Substitutions in a minibinder against YlqD

The target was the YlqD protein from Eubacteriales.

Target sequence: MSNITIFREIMLKQIITEEGKETSRKELREQLVALNNQQIEFEDKKKKTLTEFSLKGADGAQLDRIRQKFDAEASDFHVRRDELRMNMDALEELVVGEEVVIGSVEGPYDLKVGDTLDGAVNAEIILKDGVVVEIRQ

Starting binder sequence: MRSPSDSSWPFLYYLLIIIIALMARRSPRSRREADFAIRQLEESLEDRGGAEARILRRQLRRIRRARRR

Backbone model:
């Protein structure tokens, strides 16, 4: 009997599901809520800081410098919110039922006389939301 | 600013799928959008180990190499 063990690349493909999209949508929404709450806390800190320095006798130029420092940091909230919204838009455009290659693993395979090469090297593991649902060999 | 709460592995797979979809569009806007999603995935993986983290990190390295060309 003639055979040889080879190591082959096995493709990992994830099927897009409505359940996976719903779970991901919920997580992105939760991240947006958390970001909005962080911004509220930041604005409260800004208000308290400006009030504290005003009560200590800071003049208008000093208060303007403090305000400008806070406002520069505030730009990060807008950037991150835009990032979350872009992720939400891209998520909604994903087509349920499509398979997407997300990576690969390597595994042994016993190649025998009579095997086709195509059948030996075109192995796929199909996933739904991280769970193996099909193996194609 | 803190990263989002610990994200589930199913979500991280979808974030990778979003990156791949954005890269397939091959436009300047989609490239910028993909960069944001890549950073989010990298941040989510910073303190994670195990086989899933290694697979995702490997895919991110492949993506970053492809983008430099």
């Amino acid at each position: 009997m003639s055979n040889i063990t080879i190591f082959r690349e096995i493709m990992l493909k994830q099927i897009i599901t409505e359940e996976g999209k719903e779970t991901s949508r919920k997580e992105l929404r939760e991240q947006l809520v958390a970001l909005n709450n962080q911004q509220i806390e930041f604005e409260d800190k800004k208000k308290k800081t400006l009030t504290e320095f005003s009560l200590k006798g800071a003049d208008g130029a000093q208060l303007d410098r403090i305000r400008q420092k806070f406002d520069a940091e505030a730009s990060d909230f807008h950037v991150r919110r835009d990032e979350l919204r872009m992720n939400m838009d891209a998520l909604e455009e994903l087509v349920v039922g499509e398979e997407v290659v997300i990576g690969s693993v390597e595994g042994p395979y016993d190649l025998k006389v009579g095997d086709t090469l195509d059948g030996a090297v075109n192995a796929e593991i199909i996933l739904k939301d991280g769970v193996v649902v099909e193996i194609r060999q | 600013m803190r990263s989002p709460s610990d994200s589930s592995w199913p979500f991280l797979y979808y974030l990778l799928i979003i990156i791949i979809a954005l890269m397939a569009r091959r436009s300047p806007r989609s490239r910028r959008e993909a960069d944001f999603a890549i950073r989010q995935l990298e941040e989510s993986l910073e303190d994670r180990g195990g086989a899933e983290a290694r697979i995702l990190r490997r895919q991110l390295r492949r993506i970053r190499r492809a983008r430099r060309r």

Nothing here was measured in an experiment: all structures and binding effects are computed predictions.

The first candidate, with tyrosine in place of Arg25 in the binder's first helix, was predicted to bind far more weakly than the starting design, which remained the baseline. Arg25 had formed a salt bridge with target Glu93, and the variant could not be placed reliably on the target. Neutral tyrosine cannot supply that charge pairing, which may explain the loss.

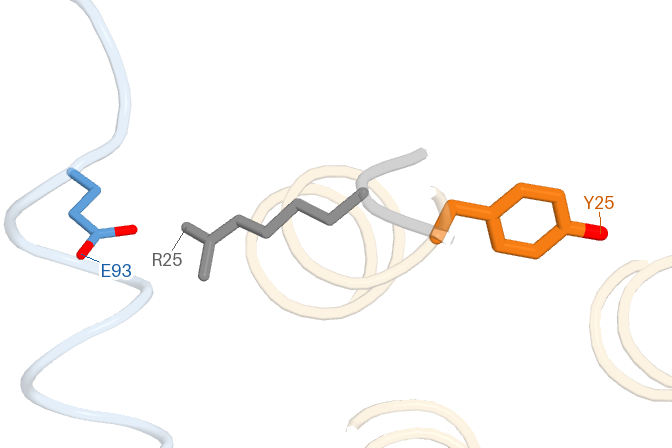
Tyrosine (orange) in place of Arg25 (gray), overlaid on the earlier pose, with target Glu93 (blue). Only one of the repeated predictions is pictured each time, with dashes for its possible hydrogen bonds; only those that persist from model to model count as bonds in the text.

Valine in place of Ser3, in the binder's N-terminal loop, also gave much weaker predicted binding and was dropped. The serine had made no consistent contact with the target, and the variant's position was uncertain, so the contacts did not explain the result.

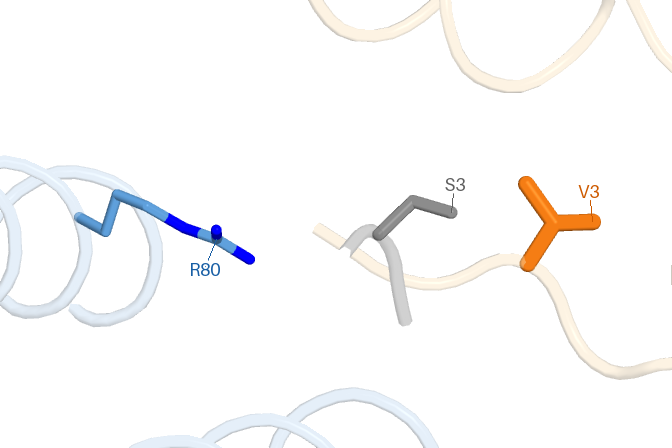
Valine in place of Ser3, overlaid on the earlier pose, with target Arg80.

With asparagine in place of Ser7, in the same loop, predicted binding was about the same. Both small polar residues only grazed target Glu27 and Gln31. Binder Arg2 gained salt bridges to target Glu27 and Glu30, but these brought no evident benefit, and the serine stayed.

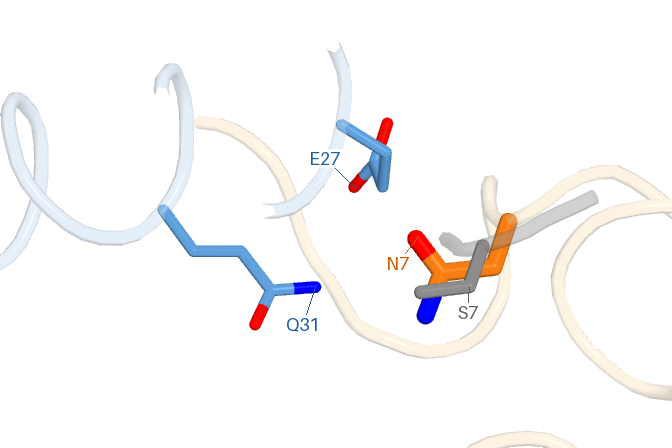
Asparagine in place of Ser7, with target Glu27 and Gln31.

A candidate with proline in place of Leu22, in the first helix, was predicted to bind far more weakly and was set aside. Leucine had rested against target Ala90, whereas proline held no lasting contact. Proline also lacks the backbone hydrogen bond donor that a helix relies on, so it may have disturbed the helix as well as removing a hydrophobic contact.

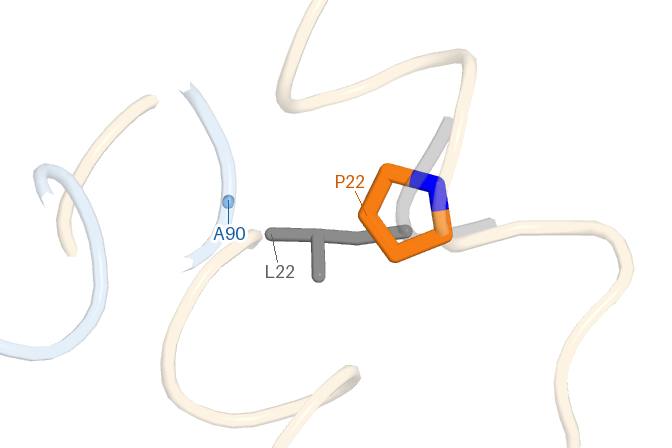
Proline in place of Leu22, with target Ala90.

Arginine in place of Phe36, in the second helix, left predicted binding essentially unchanged and was not kept. Like the ring it replaced, arginine lay against target Glu83, forming no salt bridge despite its opposite charge. Binder Ser7 gained a hydrogen bond to target Glu27 and binder Ile17 reached target Ile16, but binder Glu33 came close to the similarly charged target Glu83. These effects may have cancelled out.

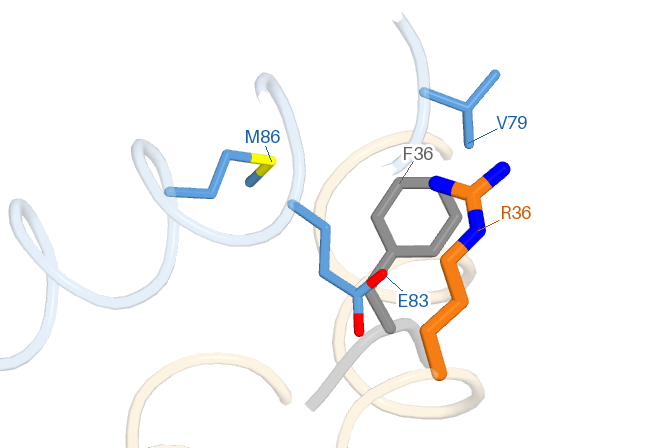
Arginine in place of Phe36, with target Val79, Glu83 and Met86.

Tyrosine in place of Met1, at the start of the N-terminal loop, weakened predicted binding greatly, so the methionine stayed. It had nestled against target Leu35, Phe77 and Arg80, while the variant had no dependable bound arrangement. A rigid ring with a polar tip may have suited that patch less well than flexible methionine.

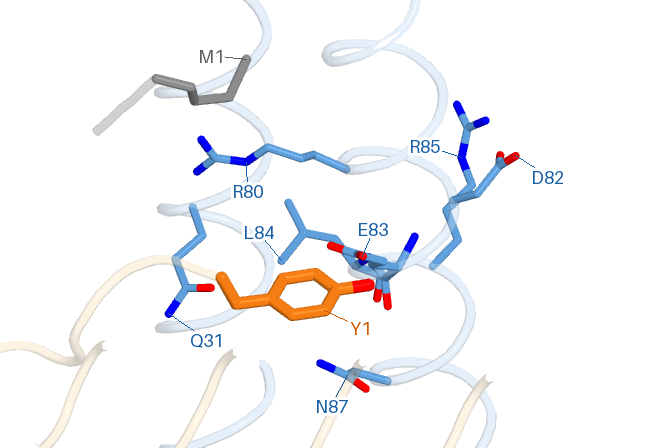
Tyrosine in place of Met1, overlaid on the earlier pose, with target residues including Gln31, Arg80 and Leu84.

With threonine in place of Pro10, early in the first helix, the binder was predicted to bind more tightly, and this candidate became the baseline. Proline had leaned on target Asp129, whereas threonine met target Thr23. Its short branched side chain may have fitted well against that target helix, or removing proline may have let the backbone settle differently.

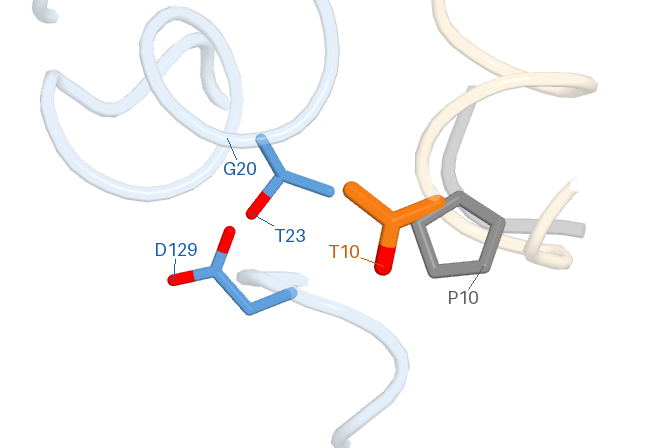
Threonine in place of Pro10, with target Gly20, Thr23 and Asp129.

Alanine in place of Glu33, in the second helix, tightened predicted binding further and joined Thr10 in the baseline. Glutamate had contacted target Met86. Alanine kept that contact, added one with target Glu83 and made a backbone hydrogen bond to target Asn87. Elsewhere, binder Arg29 gained a salt bridge to target Asp82, and binder Ile17 met target Ile16. Removing bulk and negative charge probably let the helix sit closer to this acidic stretch of the target.

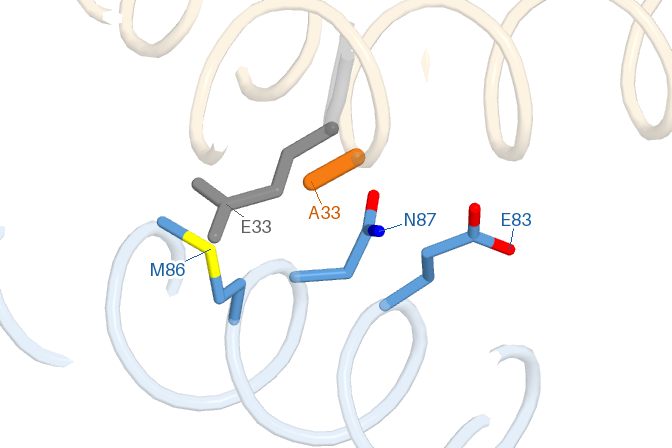
Alanine in place of Glu33, with target Glu83, Met86 and Asn87.

Proline in place of Ser7 made no appreciable difference to predicted binding and was not retained. Either residue merely brushed target Glu27, suggesting that stiffening the loop here mattered little to the interface.

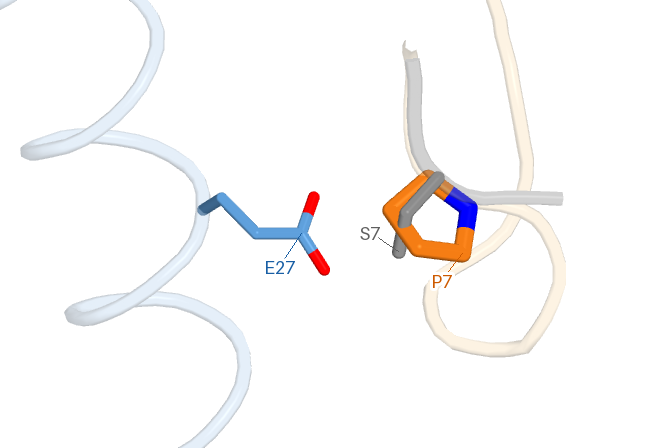
Proline in place of Ser7, with target Glu27.

The candidate with glutamine in place of Phe36 was predicted to bind about as tightly as the baseline, which was kept. Phenylalanine had touched target Glu83 and Leu84, while glutamine reached only Glu83, and binder Ala33 lost its hydrogen bond to target Asn87. Other contacts may have compensated: binder Ser7 hydrogen bonded to target Glu27, binder Leu22 met target Met86, and binder Arg58 formed a salt bridge with target Glu106.

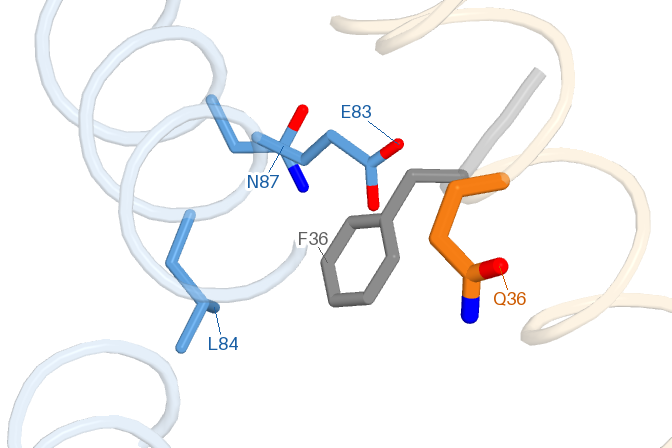
Glutamine in place of Phe36, with target Glu83, Leu84 and Asn87.

Arginine in place of Gln59, in the third helix, had little effect on predicted binding and was not adopted. Glutamine had lain against Ile102 and Gly103 on a target strand, and arginine kept only the Ile102 contact. Its added charge found no salt bridge partner there.

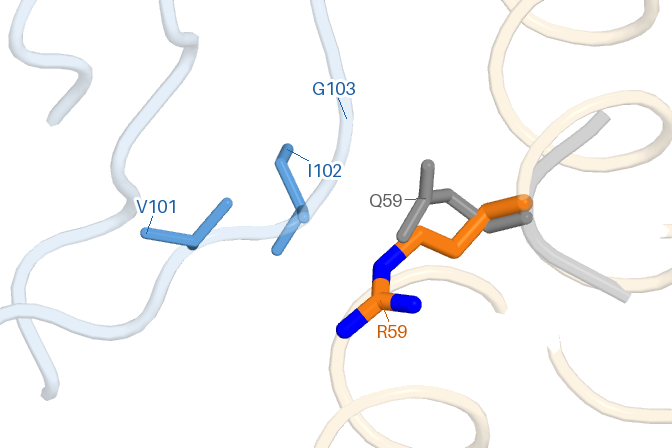
Arginine in place of Gln59, with target Val101, Ile102 and Gly103.

With glycine in place of Asp6, in the N-terminal loop, predicted binding held level and the baseline stood. Neither residue engaged the target consistently, which may be why losing the charge and gaining flexibility mattered so little.

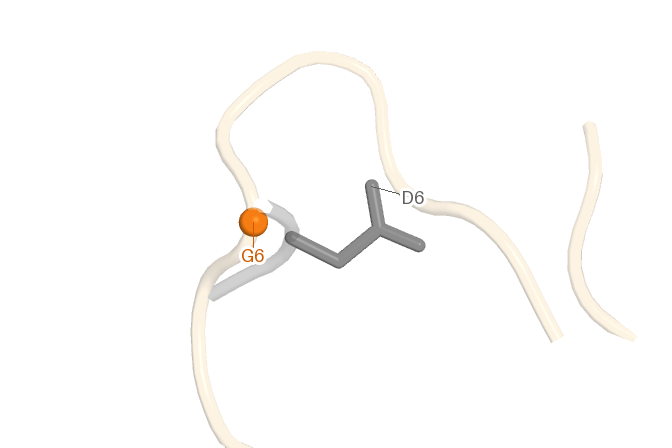
Glycine in place of Asp6, with no target residue near enough to show.

Asparagine in place of Ile18, in the first helix, gave comparable predicted binding and was not carried forward. Isoleucine had pressed against target Asn87 and Leu91. Asparagine hydrogen bonded to the backbone of both and sat against target Ala90 and Leu91, so its amide may have made up for the loss of hydrophobic surface.

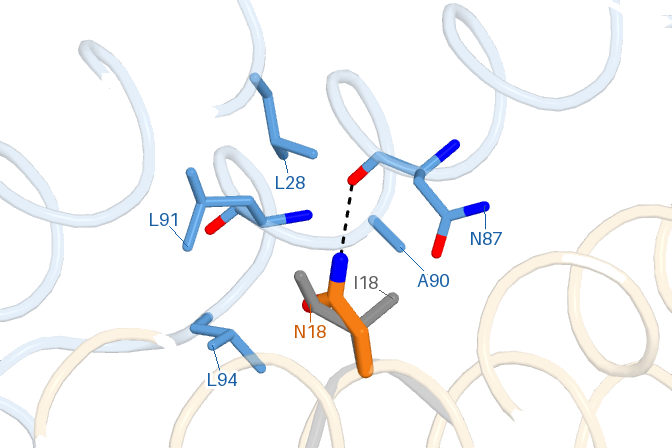
Asparagine in place of Ile18, with target Leu28, Asn87, Ala90, Leu91 and Leu94.

Alanine in place of Arg32, in the second helix, was predicted to bind neither more tightly nor more weakly, and the arginine stayed. It had only skimmed target Asp82 and Glu83, while alanine settled against Glu83. Despite its acidic neighbours, the positive charge apparently contributed little.

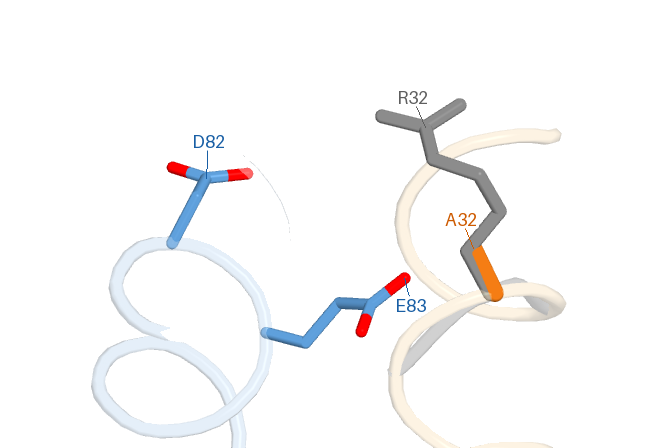
Alanine in place of Arg32, with target Asp82 and Glu83.

Glutamine in place of Arg58, in the third helix, left predicted binding much as it was and was not taken up. Arginine had hydrogen bonded to the backbone and side chain of target Ser104, which the shorter glutamine scarcely reached. Those bonds seemed dispensable, perhaps because water can satisfy the same groups.

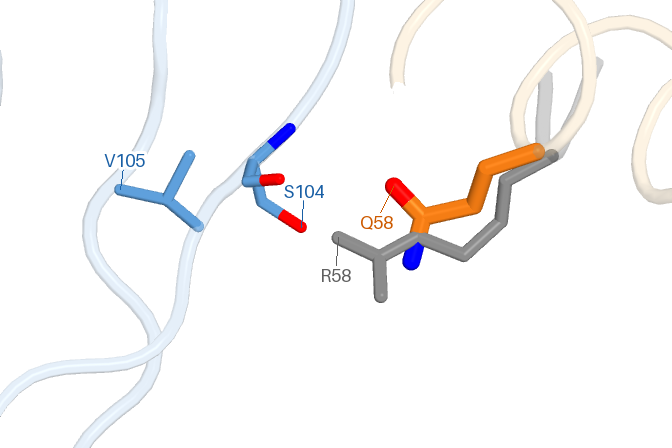
Glutamine in place of Arg58, with target Ser104 and Val105.

A candidate with alanine in place of Ser7 roughly matched the baseline in predicted binding and did not replace it. The serine's faint contact with target Glu27 disappeared. Together with the asparagine and proline results, this suggested that the interface depended little on this side chain.

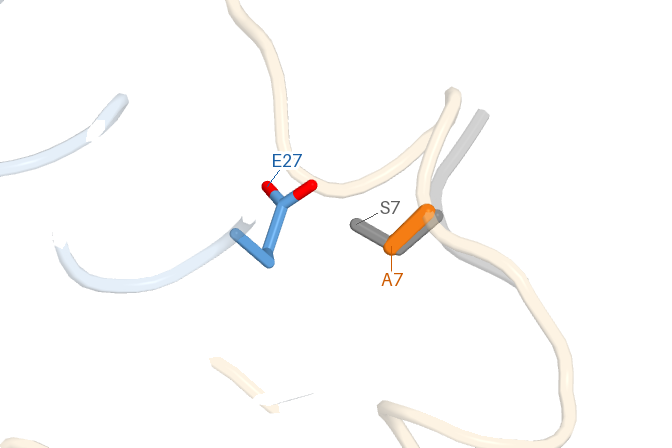
Alanine in place of Ser7, with target Glu27.

The best design carried two substitutions, threonine in place of Pro10 and alanine in place of Glu33. It was predicted to bind far more tightly than the starting design, and its interface was modelled with confidence.

Final binder sequence: MRSPSDSSWTFLYYLLIIIIALMARRSPRSRRAADFAIRQLEESLEDRGGAEARILRRQLRRIRRARRR

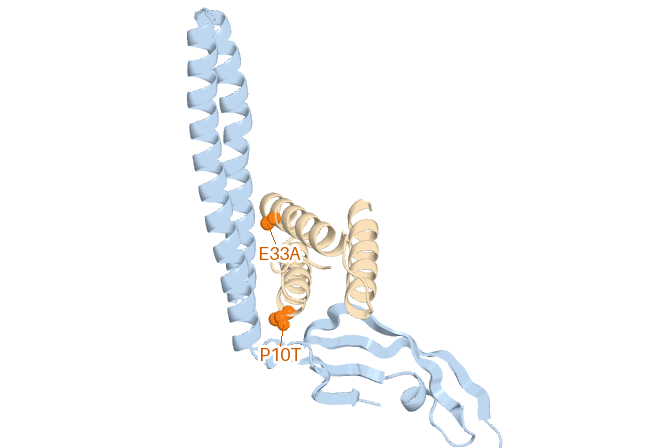
The whole final complex, with the target pale blue, the binder pale orange, and binder Thr10 and Ala33 as orange spheres.

The predictions favored a binder with a largely hydrophobic face on its first helix. Binder Phe11 and Tyr14 lay against the target helix around Ser24, while binder Tyr13, Leu16 and Ile17 gathered around target Ile102. In the third helix, binder Ile55 met target Leu12 and Val105, and binder Arg62 paired with target Glu9. None of these was substituted, so their roles rested on the modelled contacts alone.

Among the binder positions varied, the predictions favored threonine over proline at 10, a small uncharged residue at 33 facing target Glu83, and a positive arginine at 25 opposite target Glu93. Positions 18 and 36 tolerated the polar replacements tried, and the substitutions at 6, 7, 32, 58 and 59 made little difference. The changes to avoid were tyrosine at 25, proline in place of the hydrophobic Leu22, and tyrosine at 1 or valine at 3, although neither of those loop positions was part of the final interface.